The starting design is a nanobody directed at the tail terminator protein of a tailed phage (Caudoviricetes).

Target sequence: MPTFYTVDRLNLLSQGLVITTQHSGTCTSLLPEQMSVHGHRYLSIDLIAQWCPEDGNGRSAMIELVWELARQQIKPDTPSRLECMFGWRDLDTARTFRGAGEGTIYEVTCDDDSAFKADMNHLDVGGTIMDAATRASAYWMQFPSPRPRWEYLLKLPLTIGPAVD

Starting nanobody: QVQLQESGGGLVQAGGSLRLSCAASGQTRSTVFMGWFRQAPGKEREFVALIFLRIGVTYYADSVQGRFTISRDNAETTVYLQMNSLKPEDTAVYYCAALVPSPRGPFQFDLYWGQGTQVTVSS

Modelled complex:
């Protein structure tokens, strides 16, 4: 039974909490009906009005939309990023993801069948349409970049384990 | 920049109700969610409730589910926490919080905090 590490950037977690999805309120089949906190966070961001692609979370929201549409075309049986929480296999990798931030790191356990490994280096909409489409395909096909930064999409529901950092 | 001002705290008997308000000012259009955290003496600050402003989706801590309701005004600059069936263990300083995308880079967010308002529930 593998252990994963997740970073609580929003300070919403505690040991024993059961994390689930909730209704998104979407009116389209192009987005999941049920979403995680991650999904709801990006569903709320205006793609254009707040940010240009170079400067922040408009770019991140575009990544989330494009990758979800690509998933539906390329690997529809894989978990949506908008329905999952995220984890890493070792504590040092989770610490590197947290960086200088304050988030507590928690253990989470789930079956390998409930986790999907993907290279987060591909999460980039820069360049041409061809470049973005190529990276989205590589992400869902689990192709490594030269120096991969593996993340795990963890299917919900999950119970949060002990704080470890 | 977002500034947050809480109001509505006070002293109430167990079983009673209070309504907290938090008004946001400054650059509020980019705010993703607003919510409430609380801190009792000698304890770590804990999550209470949040609402994603543009979509209306809410999240609650297990300890307040069914008793507290978070809502927003039509302008999406003020959030309210209706606290019903209050218990002595709800006694804490309640802090308003707002999540805003960070200009520092993609996938980065900043959490802004109010000054806090005291809620005291007597038995």

Residues are numbered sequentially along each chain, without an antibody numbering scheme. All structures and outcomes here are computed, and none has been measured.

The binder's CDR2 lies along the target's helical stretch around His40 and Arg41, while CDR3 reaches target Tyr42, Asn57 and Ser60. CDR1 touches target Arg41 and Gln50, and framework Phe37 and Phe47 cover target Asn11 and Leu12.

The first design combines Ser30Met and Phe52Leu. Binder Ser30 touches target Gln50 and hydrogen-bonds to it through the backbone, while Phe52 rests against target His40 and Arg41. Predicted affinity falls sharply from that of the starting design, which is retained. No reliable pose emerges, and the two changes cannot be separated here.

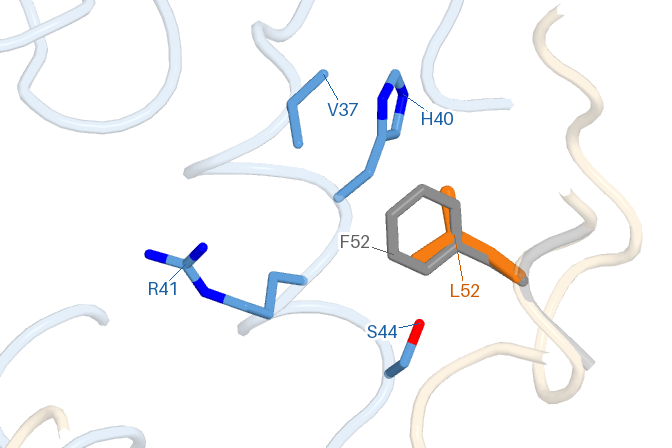
Phe52Leu overlaid on the earlier pose near target His40 and Arg41, with the old side chain gray, the new one orange and target residues blue. These views use one predicted model apiece and draw its polar contacts as dashes; the text follows the consensus of the predictions, so the two can differ.

Phe107Tyr alters a CDR3 ring lying against target Tyr42, Ser60 and Ile63. Given this change, the binder is predicted to bind better, and it becomes the best design so far. Tyrosine keeps those contacts and adds a hydrogen bond to target Glu64. The hydroxyl probably pays off because an acceptor waits at the edge of the ring's site.

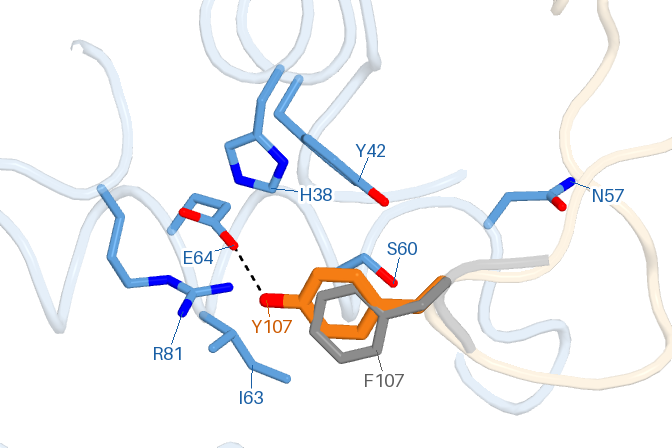
Phe107Tyr among target Tyr42, Ser60, Ile63 and Glu64.

Phe33Ile replaces a CDR1 residue that only grazes target Leu10. Relative to the best design so far, it seems to strongly disfavor the modelled complex, and is dropped. Isoleucine makes fuller contact with Leu10, but binder Leu99 loses target Arg41. The contacts hardly explain so large a penalty; branching close to the backbone may disturb the neighboring loops.

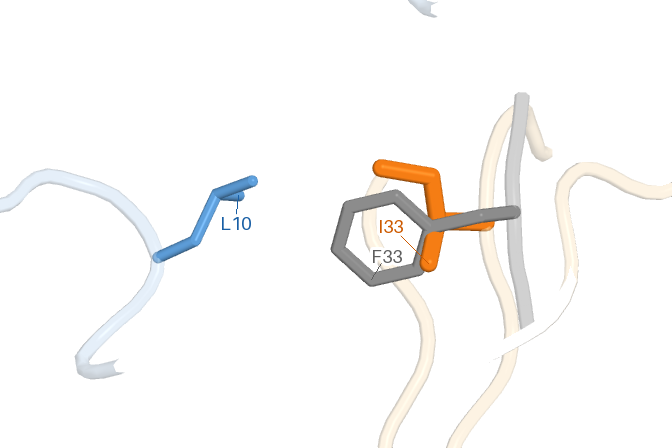
Phe33Ile beside target Leu10.

Val32Trp, Tyr59Arg and Tyr107Phe come together. Binder Val32 touches target Arg41 and Ile45, Tyr59 hydrogen-bonds to target His40 and the Val37 backbone, and Tyr107 bonds to target Glu64. It would seem that these changes leave predicted affinity far lower, so none is kept. The complex has no dependable pose. Reverting position 107 gives up an earlier gain, while tryptophan may crowd its site and arginine may suit the approach to His40 poorly.

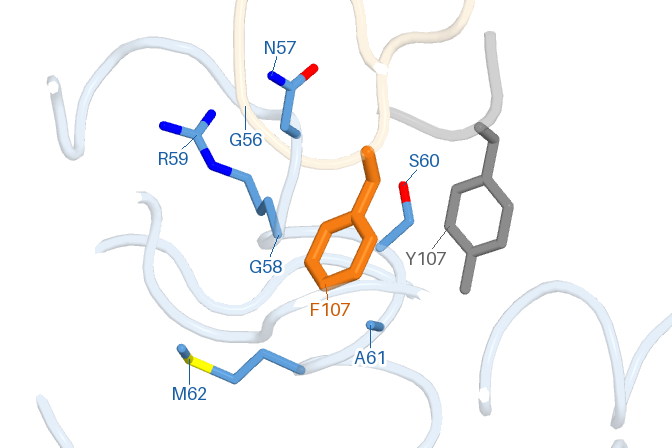
Tyr107Phe, with the variant overlaid on the earlier pose, near target Asn57, Arg59 and Ser60.

Phe52Leu now appears alone, removing the ring that meets target His40 and Arg41. Computed affinity decreases greatly against the best design so far, and phenylalanine stays. Again the binder finds no convincing pose, so this change could account for the first design's result. A flat aromatic face probably suits histidine and arginine better than leucine's smaller, branched shape.

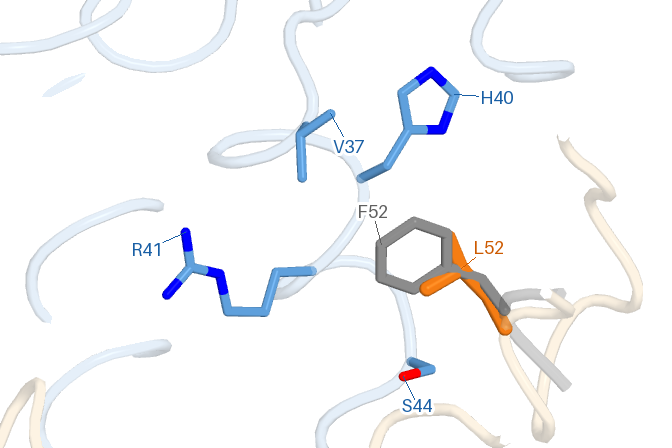
Phe52Leu near target Val37, His40, Arg41 and Ser44.

The next design pairs Ile55Gln with Pro101Leu. Binder Ile55 sits against target His40 and Leu43, and Pro101 against target Ile45 and Asn57. With these changes the binder is expected to bind worse, and both are set aside. Gln55 bonds to the His40 backbone, but Leu101 loses Asn57. The salt bridge from binder Arg54 to target Asp46 also disappears, as does Tyr59's hold on His40. One new hydrogen bond apparently cannot cover these losses.

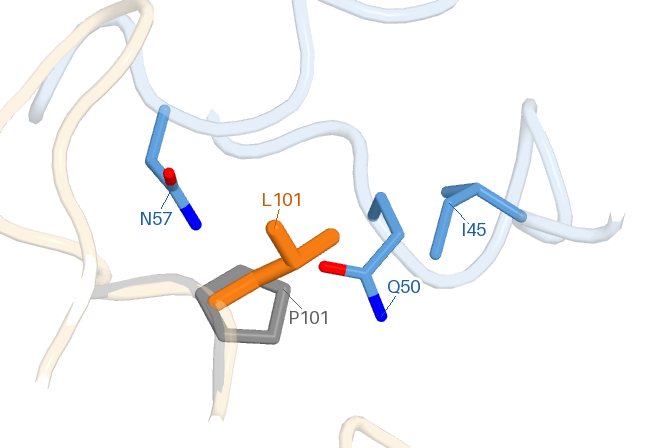
Pro101Leu with target Ile45, Gln50 and Asn57.

Phe52Tyr adds a hydroxyl to the ring facing target His40 and Arg41. This is predicted to strongly disfavor the complex, and the Phe107Tyr design remains the best so far. No pose is trustworthy enough to show why. Aromatic character alone is evidently insufficient, and the site may lack room or a partner for the hydroxyl.

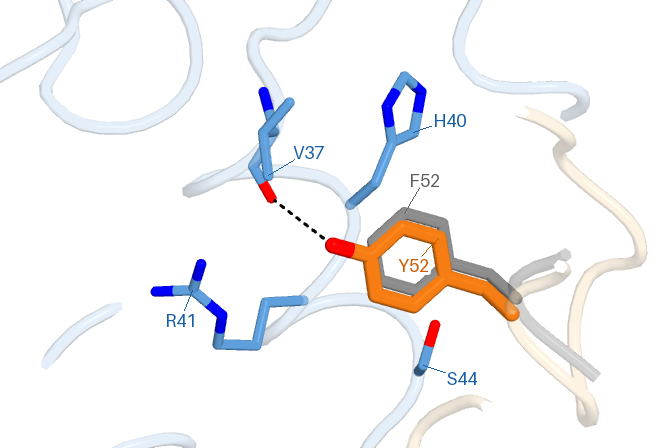
Phe52Tyr near target Val37, His40, Arg41 and Ser44.

Arg29Gly, Arg54Leu and Ser102Ala follow. Binder Arg29 has no stable target contact, Arg54 pairs with target Asp46, and Ser102 brushes target Asn57. Together the changes would seem to leave computed affinity much lower, and the design is discarded. Leu54 trades the salt bridge for contact with target Ser44, and Ala102 makes a backbone hydrogen bond to Asn57. Binder Ile55 loses target His40 and Leu43, which may matter, but no single change can be blamed.

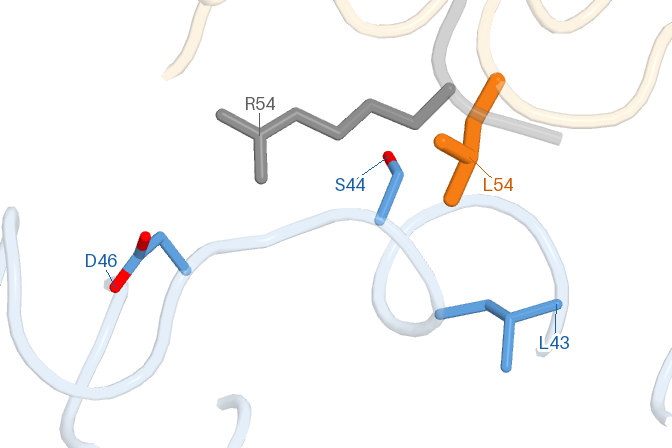
Arg54Leu beside target Leu43, Ser44 and Asp46.

Another design joins Arg54Leu to Leu99Asp and Phe109Gly. Binder Arg54 bridges to target Asp46, Leu99 touches target Leu10 and Arg41, and Phe109 lies against target Arg41, Tyr42 and Ile45. Predicted affinity increases, and all three changes enter the best design so far. Leu54 meets target Ser44, Asp99 forms a salt bridge with Arg41, and Gly109 makes no lasting contact. Pairing that arginine with an acid is a plausible source of the gain, though it is not tested alone.

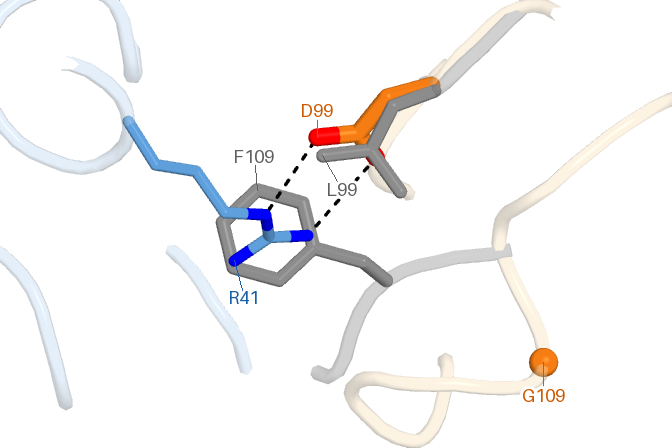
Phe109Gly and Leu99Asp around target Arg41, with the old binder overlaid on the new pose.

Phe33Leu, Gly105Glu and Tyr107Asp are applied next. At this stage binder Phe33 contacts target Leu10, Gly105 skims target Asn57, and Tyr107 touches target Arg9 and Tyr42. So altered, the binder is predicted to bind about as well as before, and the changes are not adopted. The pose shifts: Glu105 pairs with target Arg149, Asp107 makes backbone hydrogen bonds to Arg9 and Tyr42, and Leu33 scarcely reaches Leu10. The new polar contacts may simply offset those given up.

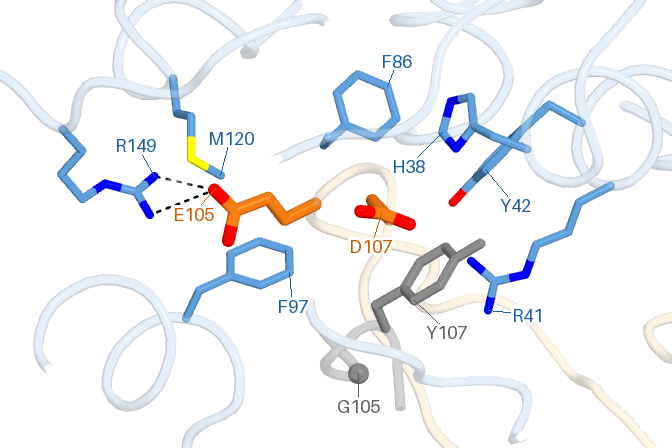
Tyr107Asp and Gly105Glu with target His38, Tyr42, Phe86, Phe97 and Arg149, the old binder overlaid on the new pose.

Phe52Leu returns on the current background, where the ring touches target Val37, His40 and Arg41. Once more it is predicted to strongly disfavor complex formation, and is rejected. This time a pose is available, and leucine retains only His40. That supports the inference that phenylalanine's breadth is needed to span the patch.

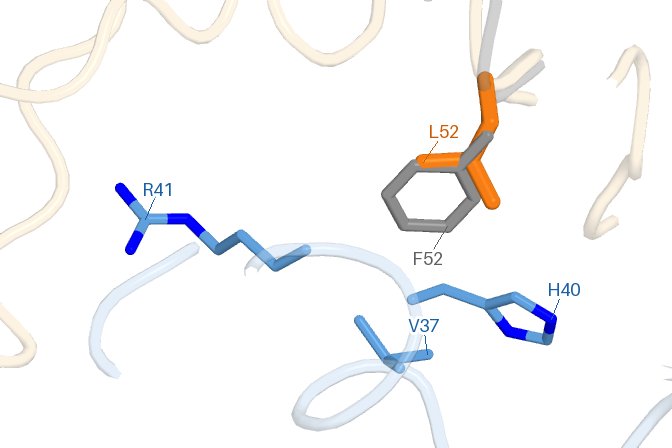
Phe52Leu facing target Val37, His40 and Arg41.

Gly109Phe restores a side chain where the binder has no steady contact. It would seem that this leaves predicted affinity higher, giving a new best design so far. The ring lies against target Arg9, Leu10 and Arg41, probably covering surface that glycine leaves open. This suggests that the earlier three-change design gained through position 54, position 99 or both, despite its glycine.

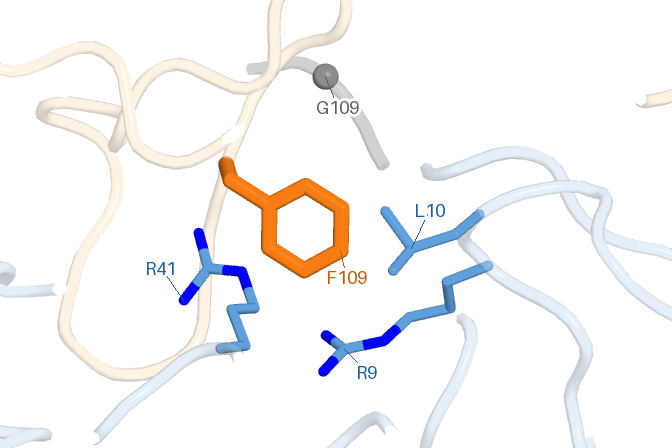
Gly109Phe with target Arg9, Leu10 and Arg41, the old binder overlaid on the new pose.

Phe33Leu and Pro101Asn replace residues touching target Leu10 and Asn57, respectively. Modelled affinity rises over the best design so far, and both are carried forward. Leu33 keeps Leu10, while Asn101 adds a hydrogen bond to Asn57, as does the backbone of binder Ser30. An amide is a natural partner for this polar target residue, though the credit cannot be divided. Leucine, branching farther from the backbone, appears tolerated at 33 where isoleucine is not.

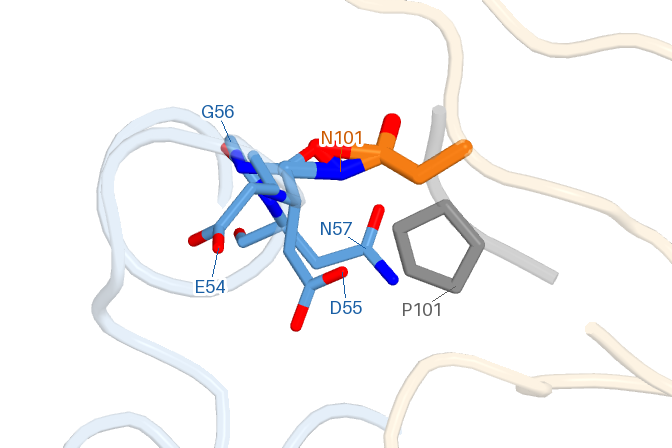
Pro101Asn near target Glu54, Asp55, Gly56 and Asn57.

Leu54Ser, Asn101Leu and Arg104Trp are made together. Binder Leu54 lies along target Ser44, Ile45 and Asp46, Asn101 bonds to target Asn57, and Arg104 sits near the like charge of target Arg9. With these changes the binder is expected to bind far worse, so they are left out. Ser54 hardly reaches Ser44, Leu101 touches Ile45 and Asn57 without the hydrogen bond, and Trp104 finds no steady partner. Those losses probably outweigh any relief of charge repulsion.

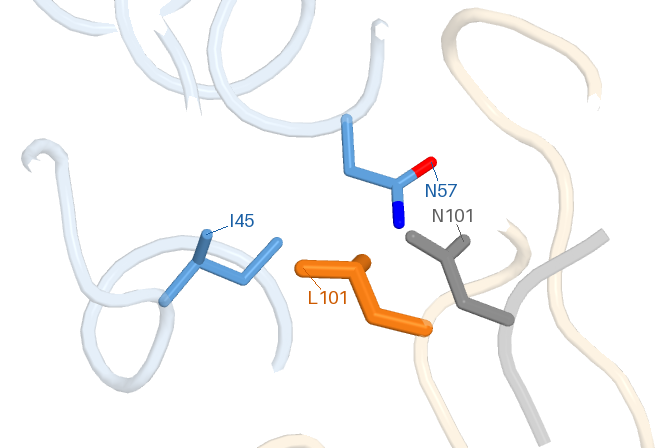
Asn101Leu beside target Ile45 and Asn57, with the old binder overlaid on the new pose.

Ile55Thr, Pro106Ile and Leu111Phe form another design. Binder Ile55 contacts target His40, Leu43 and Ser44, Pro106 grazes target Ser60, and Leu111 meets target Leu10. The set seems to strongly disfavor the modelled complex and is not kept. Ile106 gains contact with Ser60 and target Ile63, and Phe111 retains Leu10, but Thr55 only brushes His40 and Leu43. Weaker packing at 55 or the loss of proline's rigidity could be responsible.

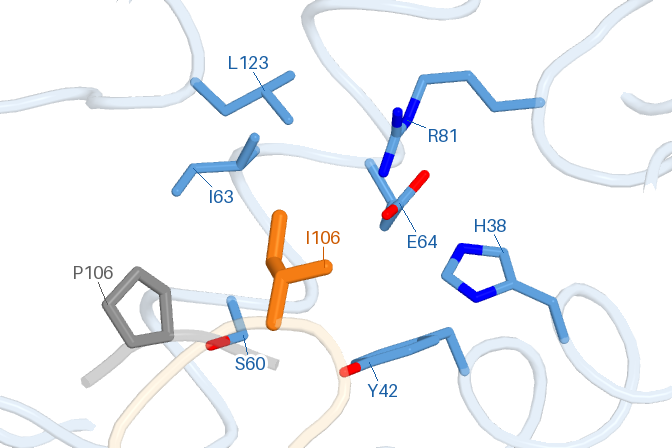
Pro106Ile near target Tyr42, Ser60, Ile63 and Glu64.

The best design overall carries Phe33Leu, Arg54Leu, Leu99Asp, Pro101Asn and Phe107Tyr. It is predicted to bind far better than the start, with a confidently modelled interface.

Final nanobody: QVQLQESGGGLVQAGGSLRLSCAASGQTRSTVLMGWFRQAPGKEREFVALIFLLIGVTYYADSVQGRFTISRDNAETTVYLQMNSLKPEDTAVYYCAADVNSPRGPYQFDLYWGQGTQVTVSS

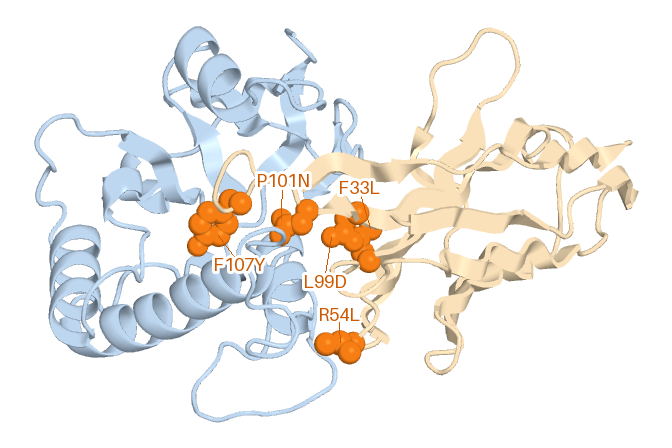
The whole final complex, with the target pale blue, the binder pale orange and side chains that differ from the start as orange spheres.

The predictions favor a binder that covers the target's His40 to Ile45 stretch with closely fitting hydrophobic side chains. Binder Phe52 has the clearest support, with Val32, Leu54, Ile55 and Tyr59 around it. Against the target's Arg9 to Leu12 loop they favor Phe109, accompanied by Leu33, Leu111 and the framework phenylalanines. Polar groups are favored where they have a partner: binder Tyr107 for target Glu64 and, on evidence from combined changes, Asp99 for target Arg41 and Asn101 for target Asn57.

They argue against leucine or tyrosine at binder position 52, isoleucine at 33 and glycine at 109. Polar replacements at 55, serine at 54 and leucine at 101 also warrant caution, although each appears only alongside other changes.